Mutating a minibinder against a bacterial plasmid stabilization protein

The target was a bacterial plasmid stabilization protein, with this sequence: MYTIVVSHSAEKDLERLPNAILKRVVIAIDGLASEPRPSGCKKLKGEKEQLYRVRIGDYRIIYMIADKIQVVDIRRIRHRKEVYE

The starting binder was a helical miniprotein of 65 residues: EEERRARREAFRGVLELIRILSSPSISKAEAKARAEEIYKKYKPIFEKYGKFFRRLFRRILKMAQ

Predicted structure:
Amino acid sequence: MYTIVVSHSAEKDLERLPNAILKRVVIAIDGLASEPRPSGCKKLKGEKEQLYRVRIGDYRIIYMIADKIQVVDIRRIRHRKEVYE
Amino acid sequence: EEERRARREAFRGVLELIRILSSPSISKAEAKARAEEIYKKYKPIFEKYGKFFRRLFRRILKMAQ
Repeated sequence: MYTIVVSHSAEKDLERLPNAILKRVVIAIDGLASEPRPSGCKKLKGEKEQLYRVRIGDYRIIYMIADKIQVVDIRRIRHRKEVYE
Repeated sequence: EEERRARREAFRGVLELIRILSSPSISKAEAKARAEEIYKKYKPIFEKYGKFFRRLFRRILKMAQ
């Protein structure tokens, strides 16, 4: 099982989430502990780190996987339209 | 790394809350009582390095009202 670490940036992102999506996002983050590469995850190209994203509604959870130490580091939680801005 | 461990434990408390609130067979009064027990269990962690997770816990509990 992987250890979940929530970055300070992701903490701020969680506080800004609408109530309608908050519980779904927290549950999805927890699920990464047992399956860090769930169906529908996508590896982000061009990154030096192993960065992935999963979609929850209109939001993306952006996280890093460190397999050797079995850590999932939650980096950002962004609205999909924020990526285009 | 005491702070990182404390923050991981605080997150676990939030997850326990969500599991209780998501149970379809628990009454609103039972869910509130169980939430208070969870808060007491994690209160030392919340106060030490888990202030964000304490706010998140309270927000989720308020949403269930």

The site on the target comprised a strand from Thr3 to Val6, a helix bearing Glu11, Leu14 and Glu15, a loop from Leu17 to Asn19, and another helix presenting Leu22, Lys23, Val26, Ile27, Ile29 and Asp30. The binder faced it with its first and third helices.

All structures and binding outcomes here were predicted by computer, and none was measured. At each step a script mutated the current lead, meaning the best design up to that point.

Step 1 was A31K. Carrying it, the binder was predicted to attach about as firmly as before. Position 31 lay on the binder's second helix, where neither alanine nor lysine made lasting contact with the target. The starting design remained the lead.

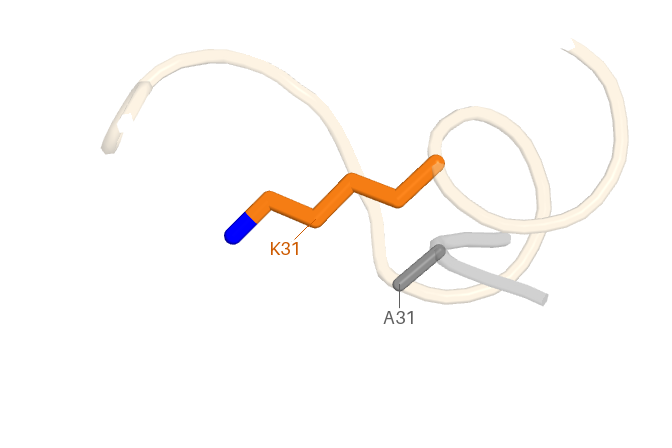
A31K, with no target residue near enough to draw; close-ups show the old side chain in gray, the new one in orange and target residues in blue. Throughout, dashed lines are the polar contacts of just the one model drawn; the description keeps to bonds found in a majority of the models.

Step 2, R59S, severely impaired predicted binding and was dropped. From the binder's third helix, Arg59 had hydrogen-bonded to the target's Asn19 and the backbone of Leu14, Glu15 and Leu17, while resting against Leu22. The serine variant could not be placed reliably on the target. Serine presumably lacked the reach and the multiple hydrogen-bond donors needed to span that loop.

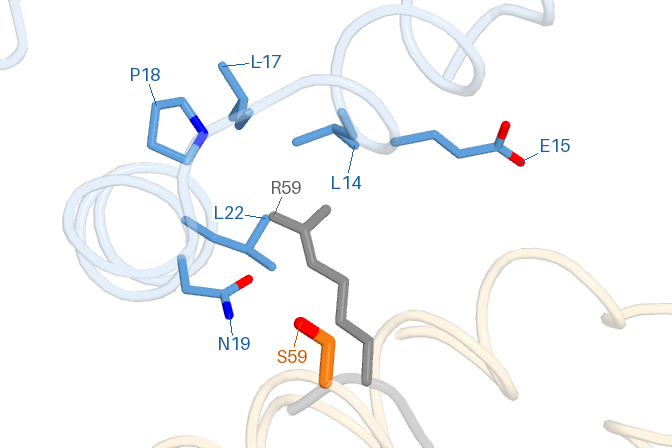
R59S beside target Leu14, Glu15, Leu17, Asn19 and Leu22.

Step 3 was F52R/L56W, and the computed verdict was reduced binding. On the binder's third helix, Phe52 had lain across target Glu11, Leu14 and Glu15, and Leu56 against target Leu22. No convincing bound arrangement emerged, and the pair was discarded. Losing the flat ring, crowding by tryptophan, or both could have been responsible.

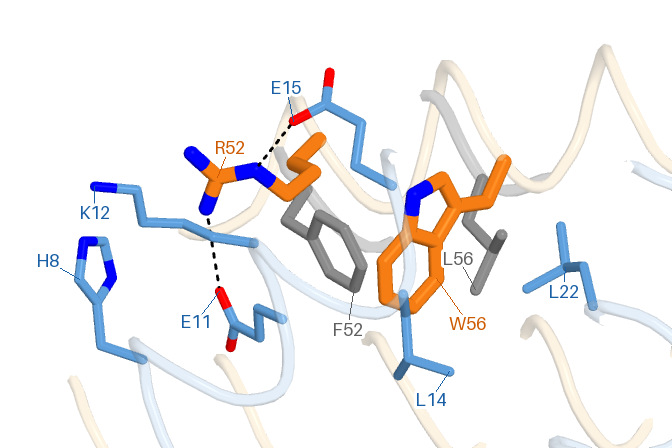
F52R/L56W with target Glu11, Leu14, Glu15 and Leu22.

After R59V in step 4, the modelled interface was far less stable, with no dependable binding geometry, so Arg59 stayed. Valine's side chain cannot hydrogen-bond to the target's loop. A small hydrophobic residue had now failed like a small polar one, suggesting that length and hydrogen bonding mattered here.

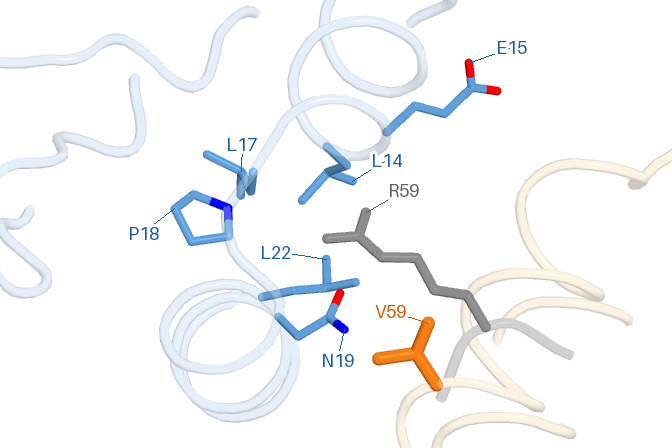
R59V beside target Leu14, Glu15, Leu17, Asn19 and Leu22.

In step 5, the R8K variant's predicted binding paralleled that of the current lead, which stayed in place. Arg8 on the binder's first helix had leaned on target Thr3, and lysine, also long and positively charged, did the same.

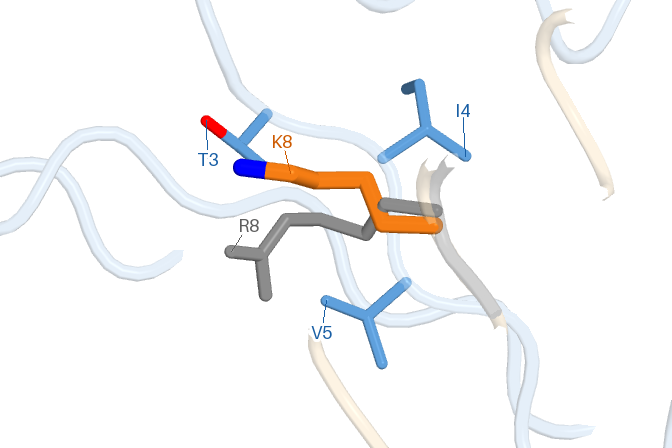
R8K next to target Thr3, Ile4 and Val5.

With I18K in step 6, predicted binding worsened sharply. Ile18, also on the binder's first helix, had nestled against target Val26 and Ile27, whereas the lysine variant had no well-defined position on the target. Burying a charge against those hydrophobic side chains was probably costly, and isoleucine was retained.

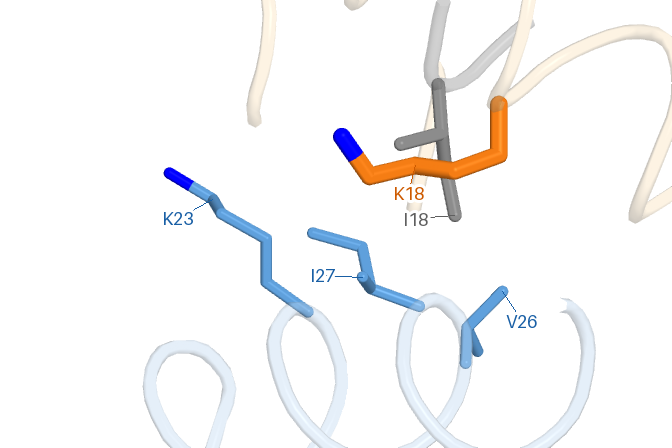
I18K facing target Lys23, Val26 and Ile27.

Carrying I18F/F53K in step 7, the binder was expected to attach less firmly, and the pair was set aside. The mutations replaced both the isoleucine on target Val26 and Ile27 and a third-helix ring that had touched target Val6. The new complex was too uncertain to read. Phenylalanine may have fitted poorly, or lysine may have been unwelcome near the valine, but the effects could not be separated.

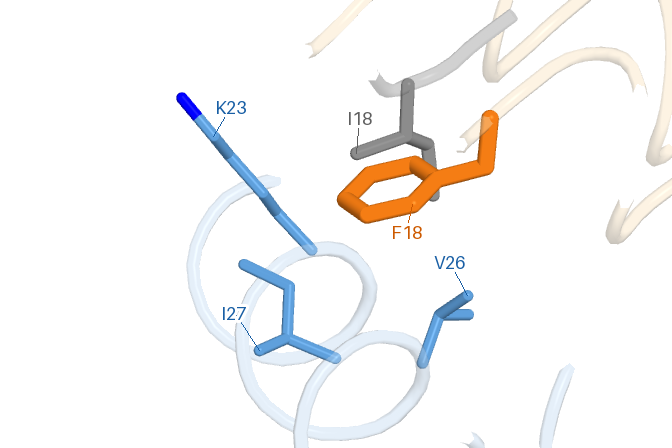
I18F facing target Lys23, Val26 and Ile27.

After L15Y/L56I in step 8, the modelled interface was about as stable as before. On the binder's first helix, Leu15 had touched target Asp30; tyrosine kept that contact, added a hydrogen bond to it and reached Val26. Binder Ile56 met target Leu14 and Glu15 as well as Leu22. Among other shifts, binder Arg7 lost its hydrogen bond to target His8 and its salt bridge to Glu11. Gains and losses may have cancelled, and the lead was unchanged.

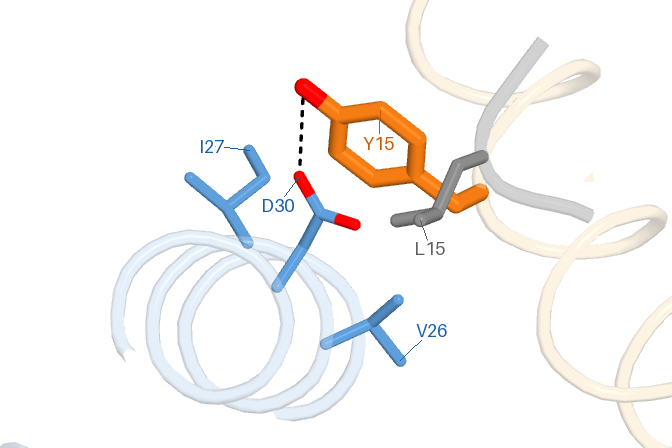
L15Y with target Val26, Ile27 and Asp30.

In step 9, the I60E variant underperformed the current lead in predicted binding and was rejected. Ile60 on the binder's third helix had only grazed target Leu22 and Lys23, yet glutamate left the binding mode unresolved. A carboxylate may have been poorly suited beside Leu22, despite the nearby lysine.

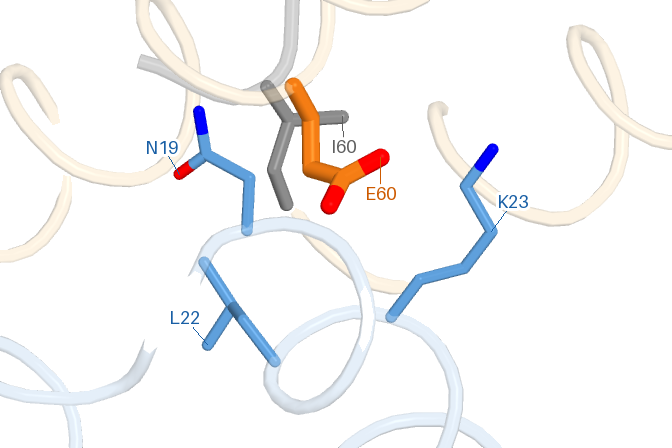
I60E near target Asn19, Leu22 and Lys23.

With F53Y in step 10, predicted binding improved. Binder Phe53 had touched target Val6, while tyrosine lay against Glu11 and hydrogen-bonded to it. Binder Ile60 and Met63 also gained contact with target Lys23. The added hydroxyl plausibly suited this polar edge of the site, and the variant became the current lead.

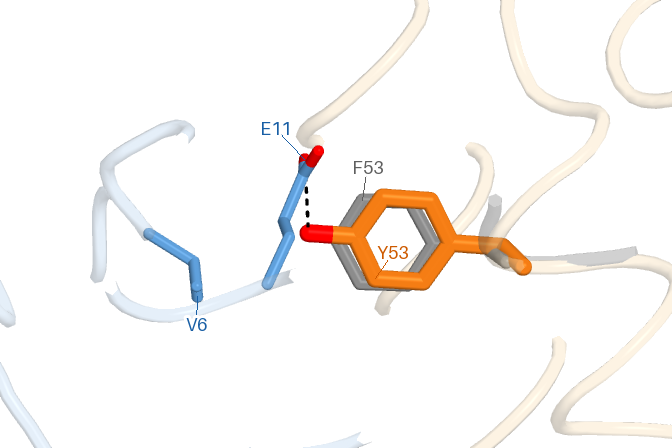
F53Y with target Val6 and Glu11.

Carrying L15G/Y53E in step 11, the binder was predicted to attach more firmly, and both mutations were kept. The local contacts did not explain this: Gly15 scarcely reached target Asp30, and Glu53 traded the hydrogen bond with target Glu11 for an encounter between like charges. Elsewhere, binder Ile18 gained contact with target Asp30, and binder Leu56 and Ile60 with target Val26, although binder Arg7 let go of target His8 and binder Phe11 of Val26. Glycine may have let the helices settle closer, but neither mutation was tested alone.

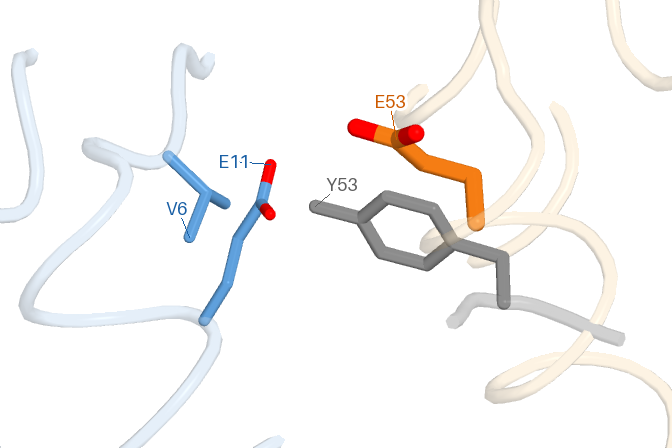
Y53E with target Val6 and Glu11.

Step 12, G15R, greatly impaired predicted binding, so glycine stayed. Where glycine had hardly met the target, arginine touched Ile4 and formed a salt bridge with Asp30. However, binder Ile18 lost target Asp30 and binder Leu56 lost target Val26. In this lead, a large side chain may have propped the surfaces apart, costing more than the salt bridge returned.

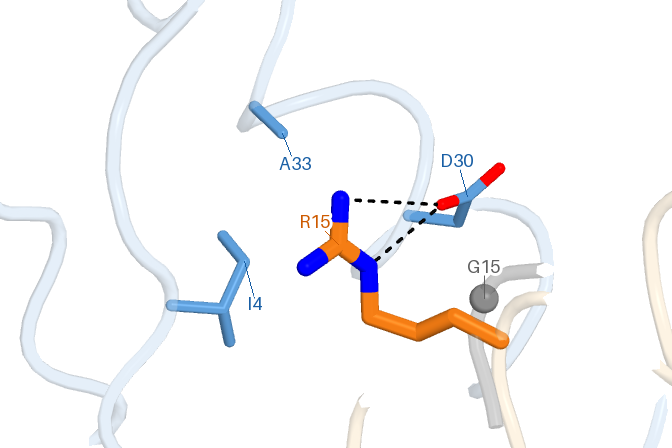
G15R among target Ile4, Asp30 and Ala33.

Step 13 was R59Q/M63L, and the computed verdict was greatly reduced binding. Binder Arg59 had been hydrogen-bonding to target Asn19 and the backbone of Glu15 and Leu17, with binder Met63, one helical turn along, resting on Asn19. The variant yielded no trustworthy complex and was dropped. Loss of the arginine network would fit the earlier results, though M63L may have contributed.

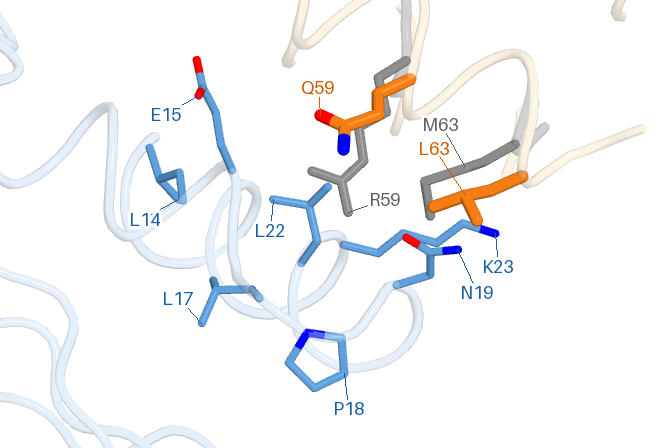
R59Q/M63L around target Glu15, Leu17, Asn19, Leu22 and Lys23.

After I60L in step 14, the modelled interface was more stable, giving a new lead. Binder Ile60 had by now settled against target Val26, and leucine engaged both Val26 and Leu22. The two side chains are the same size, but leucine branches farther from the backbone, which probably matched this hydrophobic patch better.

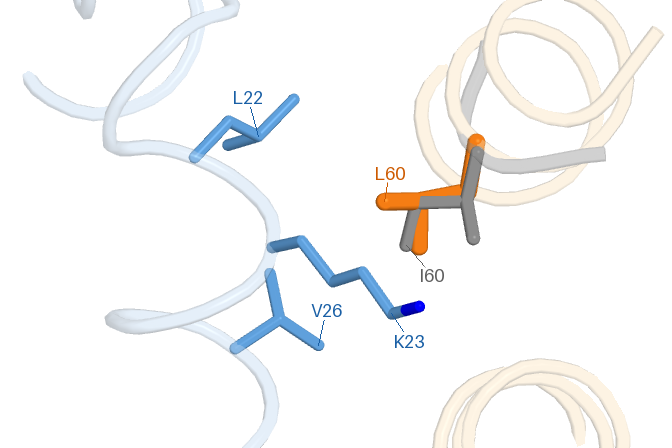
I60L facing target Leu22, Lys23 and Val26.

In step 15, the L56I variant fell short of the current lead in predicted binding and was not kept. Binder Leu56 had sat against target Leu22 and Val26, while isoleucine only brushed them. Among other rearrangements, binder Arg59 lost a hydrogen bond to the backbone of target Leu14. Moving the branch toward the backbone apparently loosened the fit.

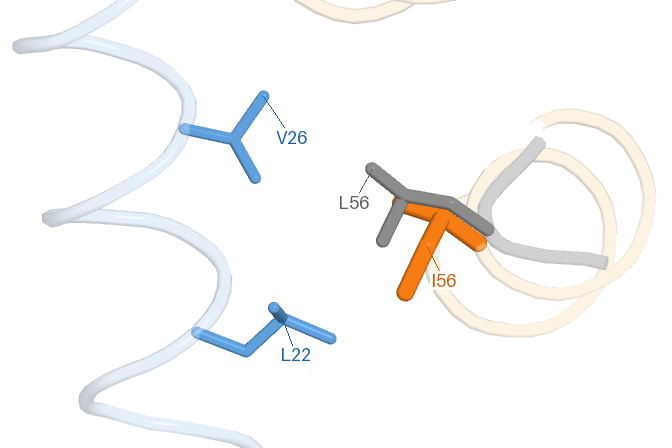
L56I opposite target Leu22 and Val26.

With R8V in step 16, predicted binding improved, and the variant took the lead. Binder Arg8 had touched target Thr3 and Val5, and valine kept only Thr3. Meanwhile, binder Arg7 regained its salt bridge with target Glu11, and binder Leu60 reached target Lys23. The benefit may have been indirect, with a compact residue beside the strand letting other side chains sit better.

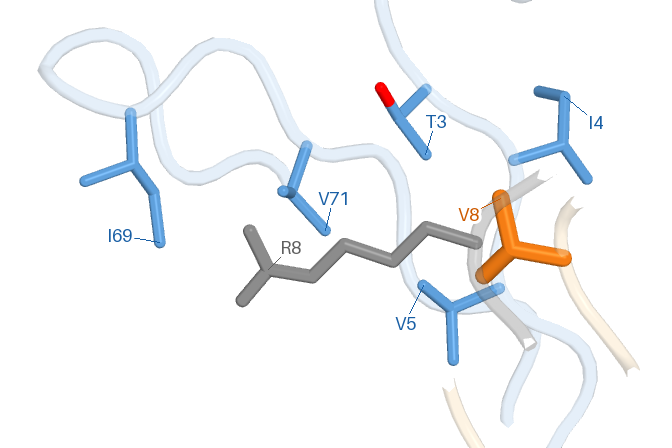
R8V near target Thr3, Ile4, Val5, Ile69 and Val71.

Step 17 repeated L56I on this lead. Carrying it, the binder was again expected to attach less firmly, so leucine stayed. Isoleucine held on to target Leu22 but not Val26, and binder Met63 lost Leu22 as it had in step 15. A backbone hydrogen bond from binder Leu21 to target Lys23 also disappeared. The neutral result in step 8 may therefore have depended on Tyr15 or on that earlier interface.

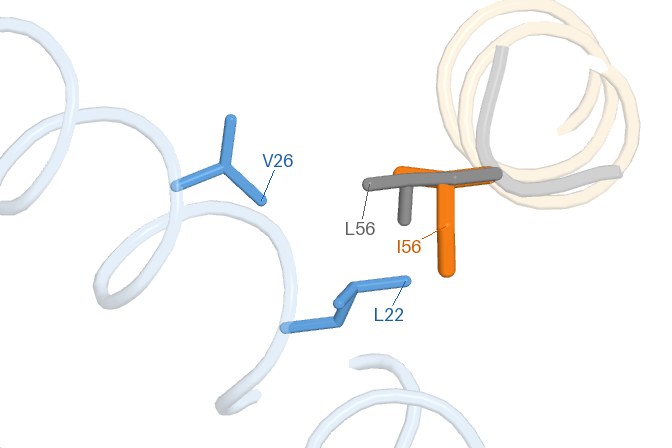
L56I beside target Leu22 and Val26.

Step 18, I18N, severely impaired predicted binding and was rejected. Binder Ile18 had contacted target Lys23, Val26, Ile27 and Asp30, while asparagine retained only Val26 and Ile27. As with lysine, a polar group seemed a poor partner for this hydrophobic surface.

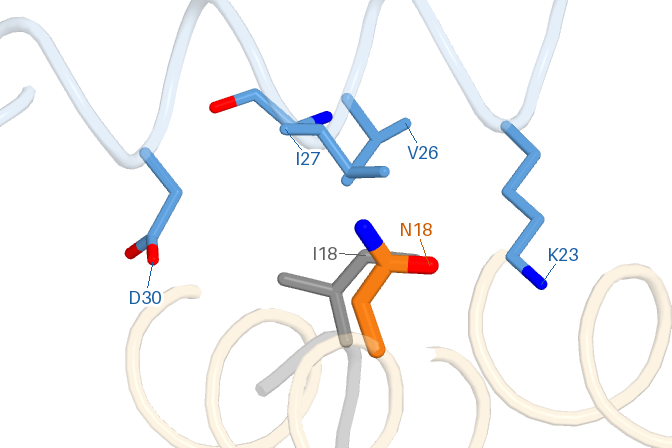
I18N with target Lys23, Val26, Ile27 and Asp30.

The best design was the lead from step 16, which carried R8V/L15G/F53E/I60L relative to the start. Its interface was modelled with confidence, and its predicted binding was far better than the starting design's. Its sequence was: EEERRARVEAFRGVGELIRILSSPSISKAEAKARAEEIYKKYKPIFEKYGKFERRLFRRLLKMAQ

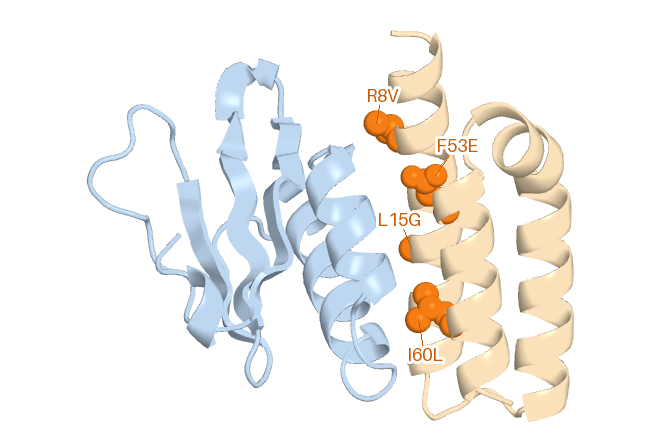
The final complex, with the target in pale blue, the binder in pale orange and side chains that differ from the start as orange spheres.

For this target, the predictions favored a binder that covered Leu22, Val26 and Ile27 with well-fitted aliphatic side chains: isoleucine at binder position 18 and leucine at 56 and 60. They also strongly favored arginine at 59, hydrogen-bonding to the target's loop. Around that core, binder Phe11 lay on target Ile4, Val6 and Ile29, and binder Phe52 on target Glu11, Leu14 and Glu15. Binder Arg7, Arg19 and Arg55 formed salt bridges with target Glu11, Asp30 and Glu15, respectively. None of these surrounding residues was mutated alone, so their individual importance remained open.

The predictions also preferred valine at binder position 8, and glycine at 15 together with glutamate at 53. They weighed against polar or charged residues at 18, glutamate at 60, isoleucine as a lone change at 56, shorter replacements for Arg59, and arginine at 15, even though it added a salt bridge.